A lone tyrosine, flanked by a serine and a run of loop rich in glycine, marks the site on this target, a lipid/polyisoprenoid-binding YceI-like domain-containing protein from Acinetobacter.

Target sequence: MDVTKMRRLGLAAGIAALSLLSQLHAQSWTLTDASSVSFDIKTVGLSVVKGVSNQPQSRLYFDIHMPQNASVVVTLVASTLRFSNPALTPMILGEDFFNSAQYKTVTFRSTEFVPQDQDRFKVEGDLTLRGITKPVTFDVVLKPNALNPRLLDVYAVGYINRSDFGMKKSYGGVGEKVSIQLTGQWQVK

The starting design is a 92-residue minibinder: SNPDADALRKILRALERSQEALRRRAEEEGDNTEDARENRRDVKRTIADLRDLLGRFDASGGRDPDVVGAVRDQYKAFILVFPAFVADVMAQ

Folding the sequences together gives this model.
């Protein structure tokens, strides 16, 4: 009177595996150590303040087949910025600019990826700088690396007016418009 | 009286001359590229900030230590950012 039951262990394992594969297909990417964020402020056509951080942190969710569904967060610790003129460090990280003692990070959180042509996007999002959050759009080139499919090459550029983030003083004639660039690569996690 | 304030007044007068030259180029020569407009905005803002700071310095009779410190800090920033310009202005 033994009833042979179909073992459902294989089906349950298959469902769990599909769920795990679905989570892996979320396609999470992080920036490589070769990546950097830089900014540049000009006055009278001269680049007078240039800063670079080689330590941006980022999580990108990106599917090459559905690029408009992507989302990204980029975080920069302000004290990792290095300047082409190091004597500028106390001024630019100081109270009237980044105020890094109070606002340790700068964060961009995307709200929309708008495909343009080929590998180009307008990436809209919220930039939080000096504790103030404003919408900013970056022009982005994002493309698979031809030699390593686990890499996405990135070049992004955006612009802000620093007074919109509470940086209202014009110390030394430093200009209003700040160009912000991200260069480097995201890698699959 | 205050050498830092005197230096900033010289810088302010030099920037006011530059502002007028930039205005004439825009109006008489049609120099209205985006870069030219940005330069005019930046010069205008810098002039306004210097006028405000020096106005506060004058209103306090040069006795408000926070304003005196801000005057010194601004002059130091010009030296740091525009050393050749400052040297030229001070040689006048």
């Amino acid at each position: 009177m033994d009833v042979t039951k179909m073992r459902r262990l294989g089906l349950a394992a298959g469902i769990a595996a599909l769920s795990l594969l679905s989570q892996l297909h979320a396609q999470s990417w992080t920036l490589t150590d070769a990546s950097s964020v830089s900014f540049d402020i000009k006055t009278v056509g001269l680049s007078v303040v240039k800063g670079v951080s080689n330590q941006p942190q980022s999580r990108l969710y990106f599917d090459i087949h559905m690029p408009q569904n992507a989302s990204v967060v980029v975080t920069l610790v302000a004290s990792t910025l290095r300047f082409s003129n190091p004597a500028l460090t106390p001024m630019i990280l100081g109270e009237d600019f980044f105020n890094s003692a109070q606002y340790k990070t700068v964060t961009f959180r995307s709200t929309e990826f708008v495909p343009q042509d080929q590998d180009r996007f307008k990436v809209e999002g919220d930039l939080t700088l000096r504790g103030i959050t404003k919408p900013v759009t970056f022009d982005v080139v994002l493309k698979p690396n031809a030699l390593n499919p686990r890499l996405l090459d990135v070049y992004a550029v955006g612009y802000i007016n620093r007074s919109d983030f509470g940086m209202k003083k014009s110390y030394g004639g430093v200009g209003e418009k700040v160009s912000i660039q991200l260069t480097g690569q995201w890698q699959v996690k | 009286s205050n050498p830092d304030a005197d230096a900033l007044r010289k810088i302010l007068r030099a920037l006011e001359r530059s502002q007028e030259a930039l205005r004439r180029r825009a109006e008489e020569e049609g120099d209205n590229t985006e870069d030219a407009r940005e330069n005019r905005r930046d010069v205008k803002r810098t002039i306004a900030d210097l006028r405000d700071l020096l106005g506060r310095f004058d209103a306090s009779g040069g006795r408000d230590p926070d304003v005196v410190g801000a005057v010194r800090d601004q002059y130091k920033a010009f030296i740091l950012v525009f050393p050749a310009f400052v040297a030229d202005v001070m040689a006048q």

Its second and third helices lie against two target loops, one carrying that tyrosine, Y171, and the other V44 and G45. All structures and effects described here are a model's predictions, plausible but untested by experiment.

What does F78->T do to binding? Nothing notable; predicted binding holds steady. In the binder's third helix, F78 rests on the target's G172 and G173. Threonine reaches only G172, and binder Q74 loses its contacts with that loop, at little apparent cost. The starting design remains the current lead.

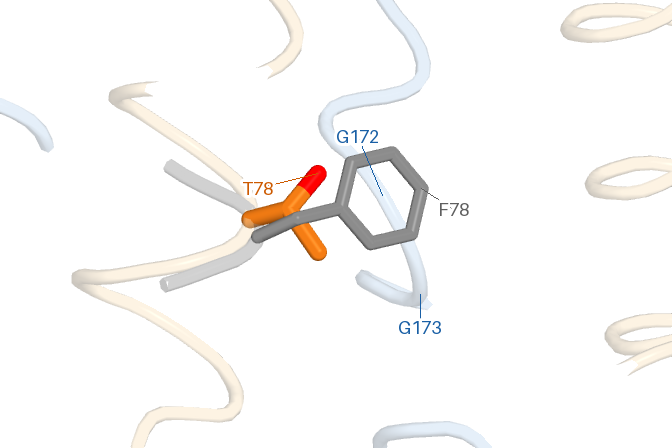
F78->T beside target G172 and G173, with the old side chain gray, the new one orange and target residues blue. These views use one predicted model apiece and draw its polar contacts as dashes; the text goes by what most predictions agree on, which may be fewer bonds.

Is the E38->D variant a stronger or weaker binder than the current lead? Stronger, by prediction, and it takes over. The shorter acid in the second helix keeps the salt bridge to target K177 but no longer packs against it. Binder E34 now also pairs with that lysine, and binder R41 meets target E176, so the gain may come through these neighbours.

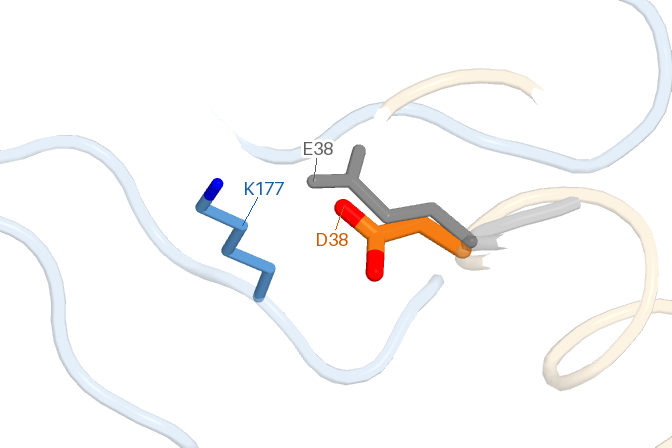
E38->D beside target K177.

Does D42->H reduce the binder's affinity for the target? Yes, predicted affinity falls. In the second helix, D42 lies against target G175 and hydrogen bonds to the backbone of E176. Histidine touches both target loops and bonds to the backbones of V44 and G173, but gives up the E176 bond. Broader contact apparently cannot replace a small, well-placed acid, and D42 stays.

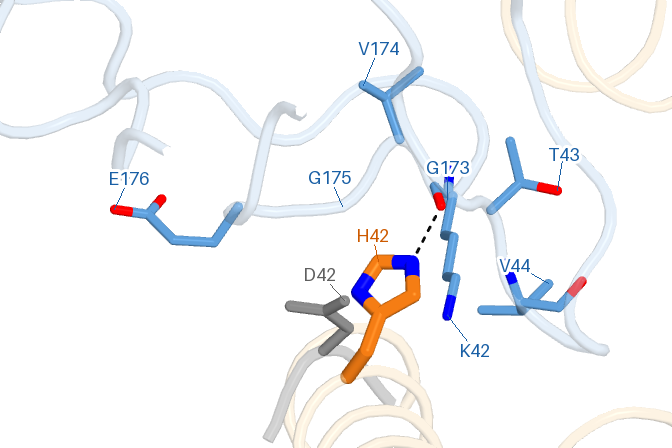
D42->H among target T43, V44 and G173 to E176.

Say what V81->H does to the interaction with the target. It greatly loosens the modelled interaction. V81, in the third helix, nestles among the target's T43, M91, G172 and V174. With histidine the model finds no reliable pose, so new contacts cannot be read. A bulky polar ring probably fits poorly in this largely nonpolar spot.

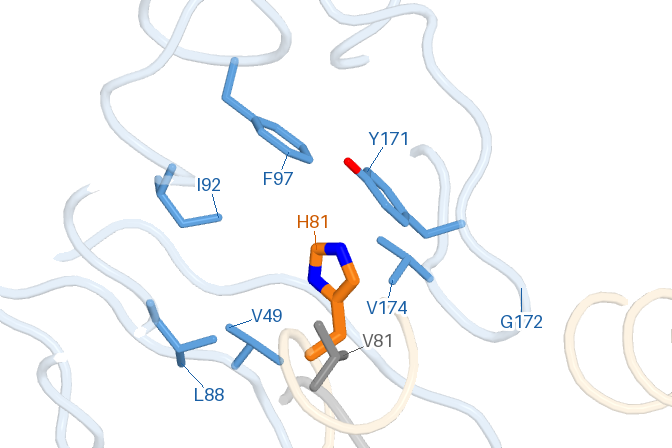
V81->H near target V49, L88, Y171, G172 and V174.

What does F82->N do to binding? It greatly strengthens predicted binding, and the mutation joins the current lead. In the loop after the third helix, phenylalanine leans on target V44 and S47. Asparagine instead hydrogen bonds to target T43 and the backbones of G45 and G172, while both it and binder F85 settle against G45. A small amide seems well suited to tying the two target loops together.

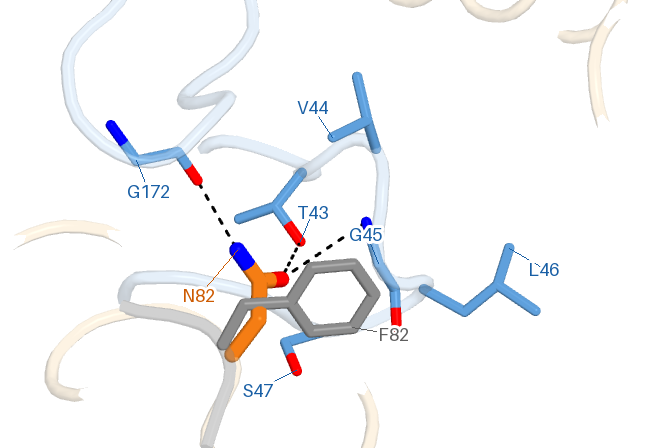
F82->N with target T43 to S47 and G172.

Is the V81->N variant a stronger or weaker binder than the current lead? Far weaker, the model predicts. Valine's packing against target T43, G172 and V174 gives way to a bond from the binder's backbone to target S47. Asparagine is close to valine in size, which suggests that nonpolar character matters here.

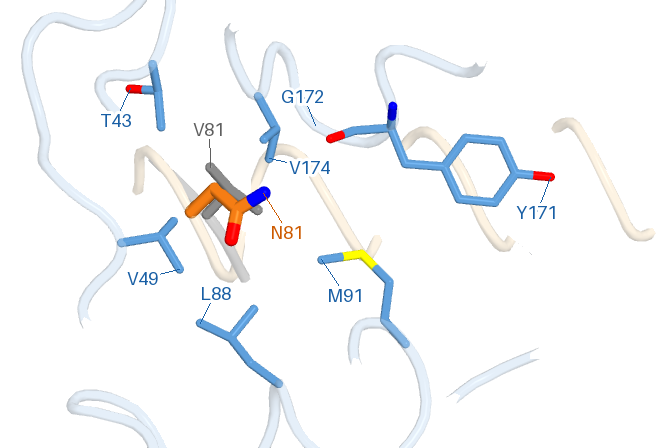
V81->N near target T43, G172 and V174.

Does S18->R reduce the binder's affinity? No, computed affinity seems steady. This first-helix serine has no lasting contact with the target, whereas arginine is long enough to hydrogen bond to the backbone of target V44. Pinning down so flexible a side chain may cost what the bond earns, and serine stays.

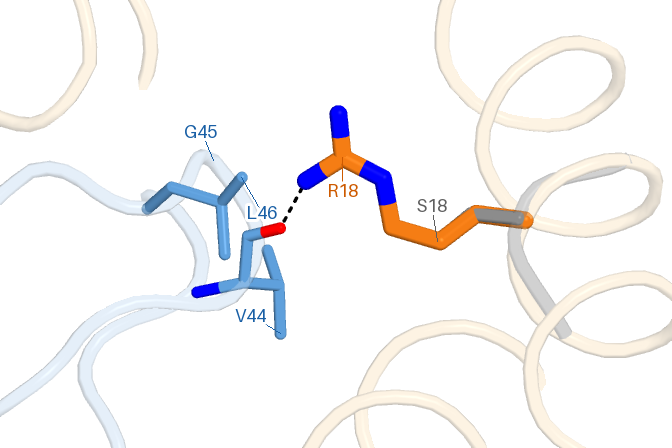
S18->R near target V44, G45 and L46.

Say what D38->L does to the interaction. Nothing notable; it is expected to hold. Leucine trades the salt bridge with target K177 for packing against the same residue. Lysine offers both a charged tip and a hydrocarbon stem, and either may serve. The current lead keeps D38.

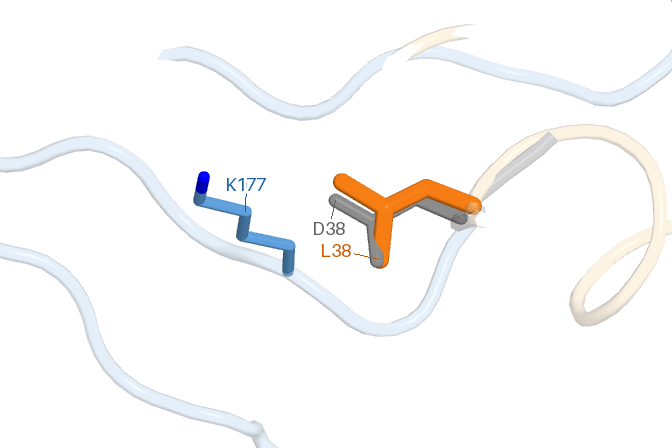
D38->L beside target K177.

What does L80->I do to binding? Predicted binding hardly moves. Both residues bond to target N85 through their own backbone in the third helix. Isoleucine adds nonpolar contact with target A87 and L88, and binder N82 gains a bond to target S47. The contacts do not explain why this brings no benefit, and L80 stays.

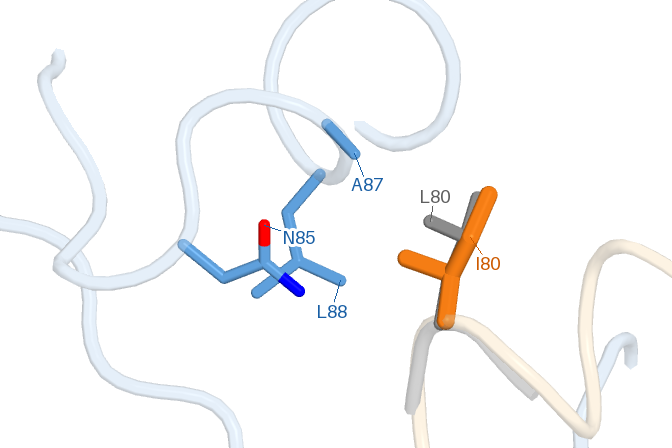
L80->I beside target N85, A87 and L88.

Is the D49->E variant stronger or weaker than the current lead? Neither; it is modelled as about on par and is set aside. D49, in the second helix, hydrogen bonds to target S170. Glutamate lies against that serine and bonds to its backbone, and binder T46 gains a bond to the serine too. Either acid seems able to reach this partner.

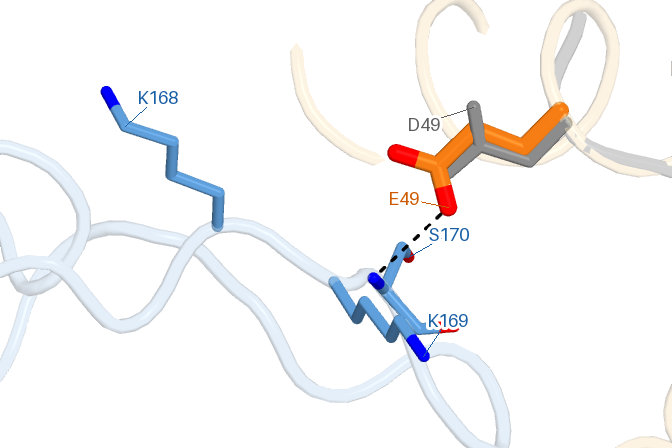
D49->E near target K168, K169 and S170.

Does N39->L reduce the binder's affinity? No, predicted affinity rises, and the mutation is carried forward. Going into this round, N39 in the second helix has no steady partner. Leucine packs against target L46, although binder V81 slips off target G172. Replacing an idle polar group with a contact between two leucines probably accounts for the gain.

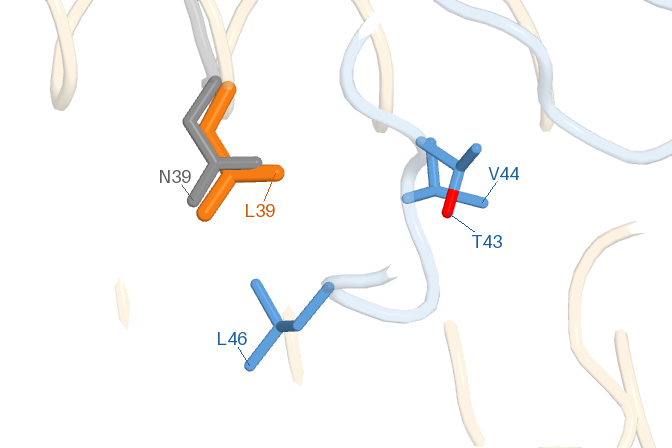
N39->L near target T43, V44 and L46.

Say what R45->H does to the interaction. Very little; in the model it holds, and R45 stays. This second-helix arginine forms a salt bridge with target E176, lies along K168 and bonds to its backbone, but also sits near the target's positive R162. Histidine merely grazes target S170. Relief from repulsion may offset the lost contacts.

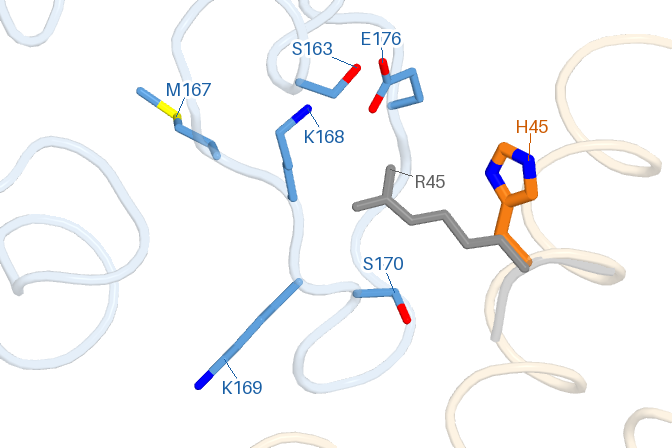
R45->H near target K168, S170 and E176.

What does D49->E do to binding now that the binder carries L39? Predicted binding again holds steady. Where aspartate hydrogen bonds to target S170, glutamate also engages that residue's backbone and packs against it, and binder T46 joins in. Extra contact with this serine seems to add little, so D49 remains.

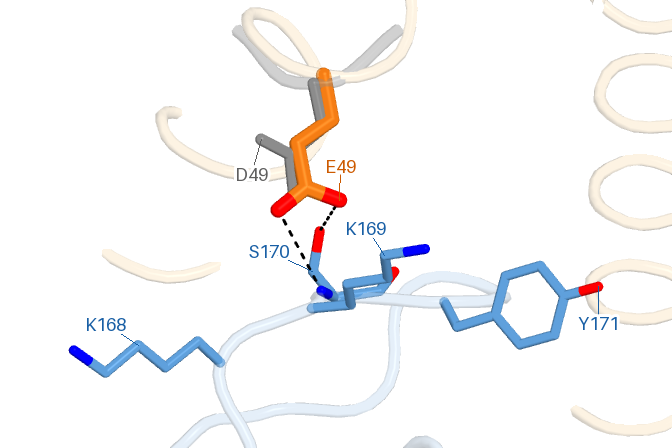
D49->E alongside target K168 to Y171.

Is the D42->K variant stronger or weaker than the current lead? Far weaker, by prediction. The new lysine keeps contact with target G175 and spreads onto the target's own K42, T43 and V44, but loses the backbone bond to E176. Binder E34 and D38 also lose their salt bridges to target K177. As with histidine, a larger residue lacking the acid seems unsuitable, and this one appears to unsettle its neighbours further.

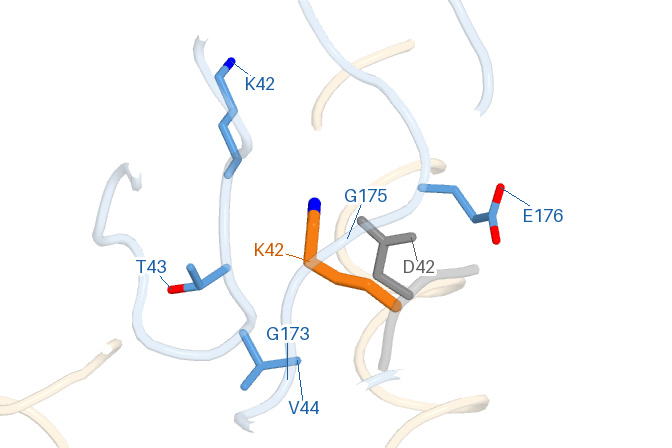
Binder D42->K among the target's K42, T43, V44, G175 and E176.

Does R45->D reduce the binder's affinity? No, modelled affinity seems steady despite the reversed charge. Arginine's contacts with target K168 and E176 give way to a salt bridge with target K169, and several third-helix contacts shift. The target's mixed charges here apparently offer a partner to either sign. The current lead is unchanged.

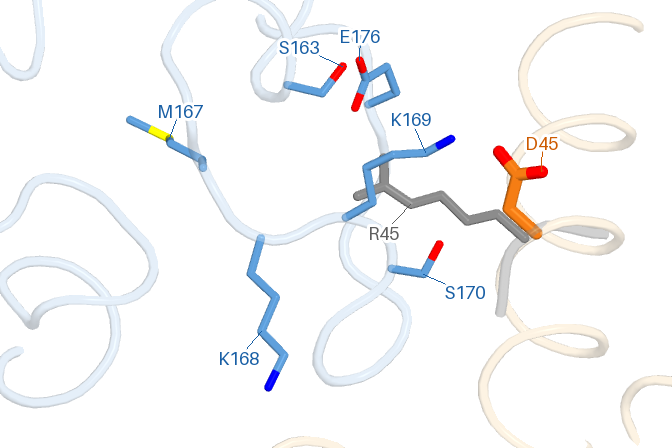
R45->D near target K168, K169 and E176.

Say what N82->H does to the interaction. It is predicted to loosen it sharply. Histidine keeps the bond to the backbone of target G172, but only rests against T43 and loses G45 altogether. Binder F85 and T46 also come away from target G45 and V44, respectively. Like phenylalanine, this ring seems unable to copy the amide's bridge between the loops.

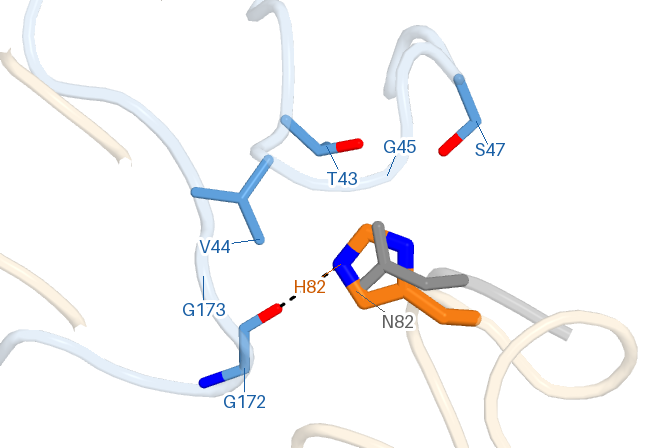
N82->H with target T43, V44, G45 and G172.

What does R45->A do to binding? Nothing notable, according to the model. Alanine sheds all of arginine's contacts and only brushes target S170, whose backbone gains a bond from binder D49. Together with the histidine and aspartate rounds, this suggests that R45 contributes little on balance, though it is retained.

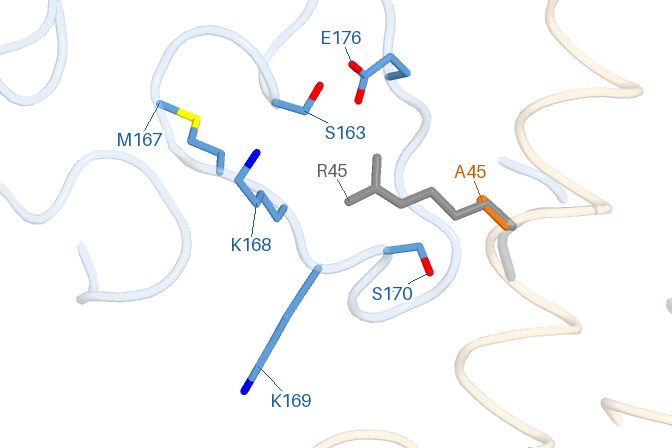
R45->A near target K168, S170 and E176.

Is the R41->D variant stronger or weaker than the current lead? Neither; predicted binding is about level, and R41 stays. This second-helix arginine rests on target E176, while aspartate finds no lasting partner, so that contact appears dispensable.

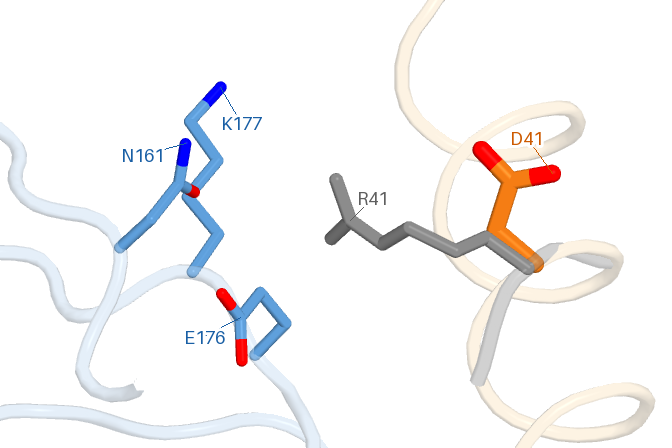
R41->D near target N161, E176 and K177.

The best design overall is E38->D/N39->L/F82->N, with a confidently modelled interface and far stronger predicted binding than the start: SNPDADALRKILRALERSQEALRRRAEEEGDNTEDARDLRRDVKRTIADLRDLLGRFDASGGRDPDVVGAVRDQYKAFILVNPAFVADVMAQ

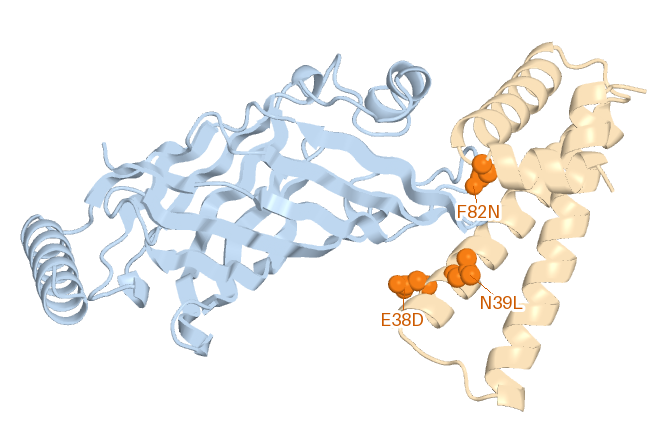
The whole final complex, with the target pale blue, the binder pale orange and the side chains that differ from the start as orange spheres.

The predictions favor a binder that holds both target loops with compact side chains. Binder positions 42, 81 and 82 appear to carry the interface. They call for aspartate at 42 to bond to the backbone of target E176, nonpolar valine at 81 against target T43 and V174, and asparagine at 82 to link target T43, G45 and G172. Leucine at binder position 39 adds useful packing on target L46. At binder position 38, facing target K177, aspartate is favored over glutamate, with leucine doing about as well as aspartate.

Binder positions 18, 41, 45, 49, 78 and 80 tolerate the mutations tried, and added contacts there bring no clear predicted gain. The changes to avoid are histidine or lysine at 42, polar side chains at 81 and aromatic rings at 82.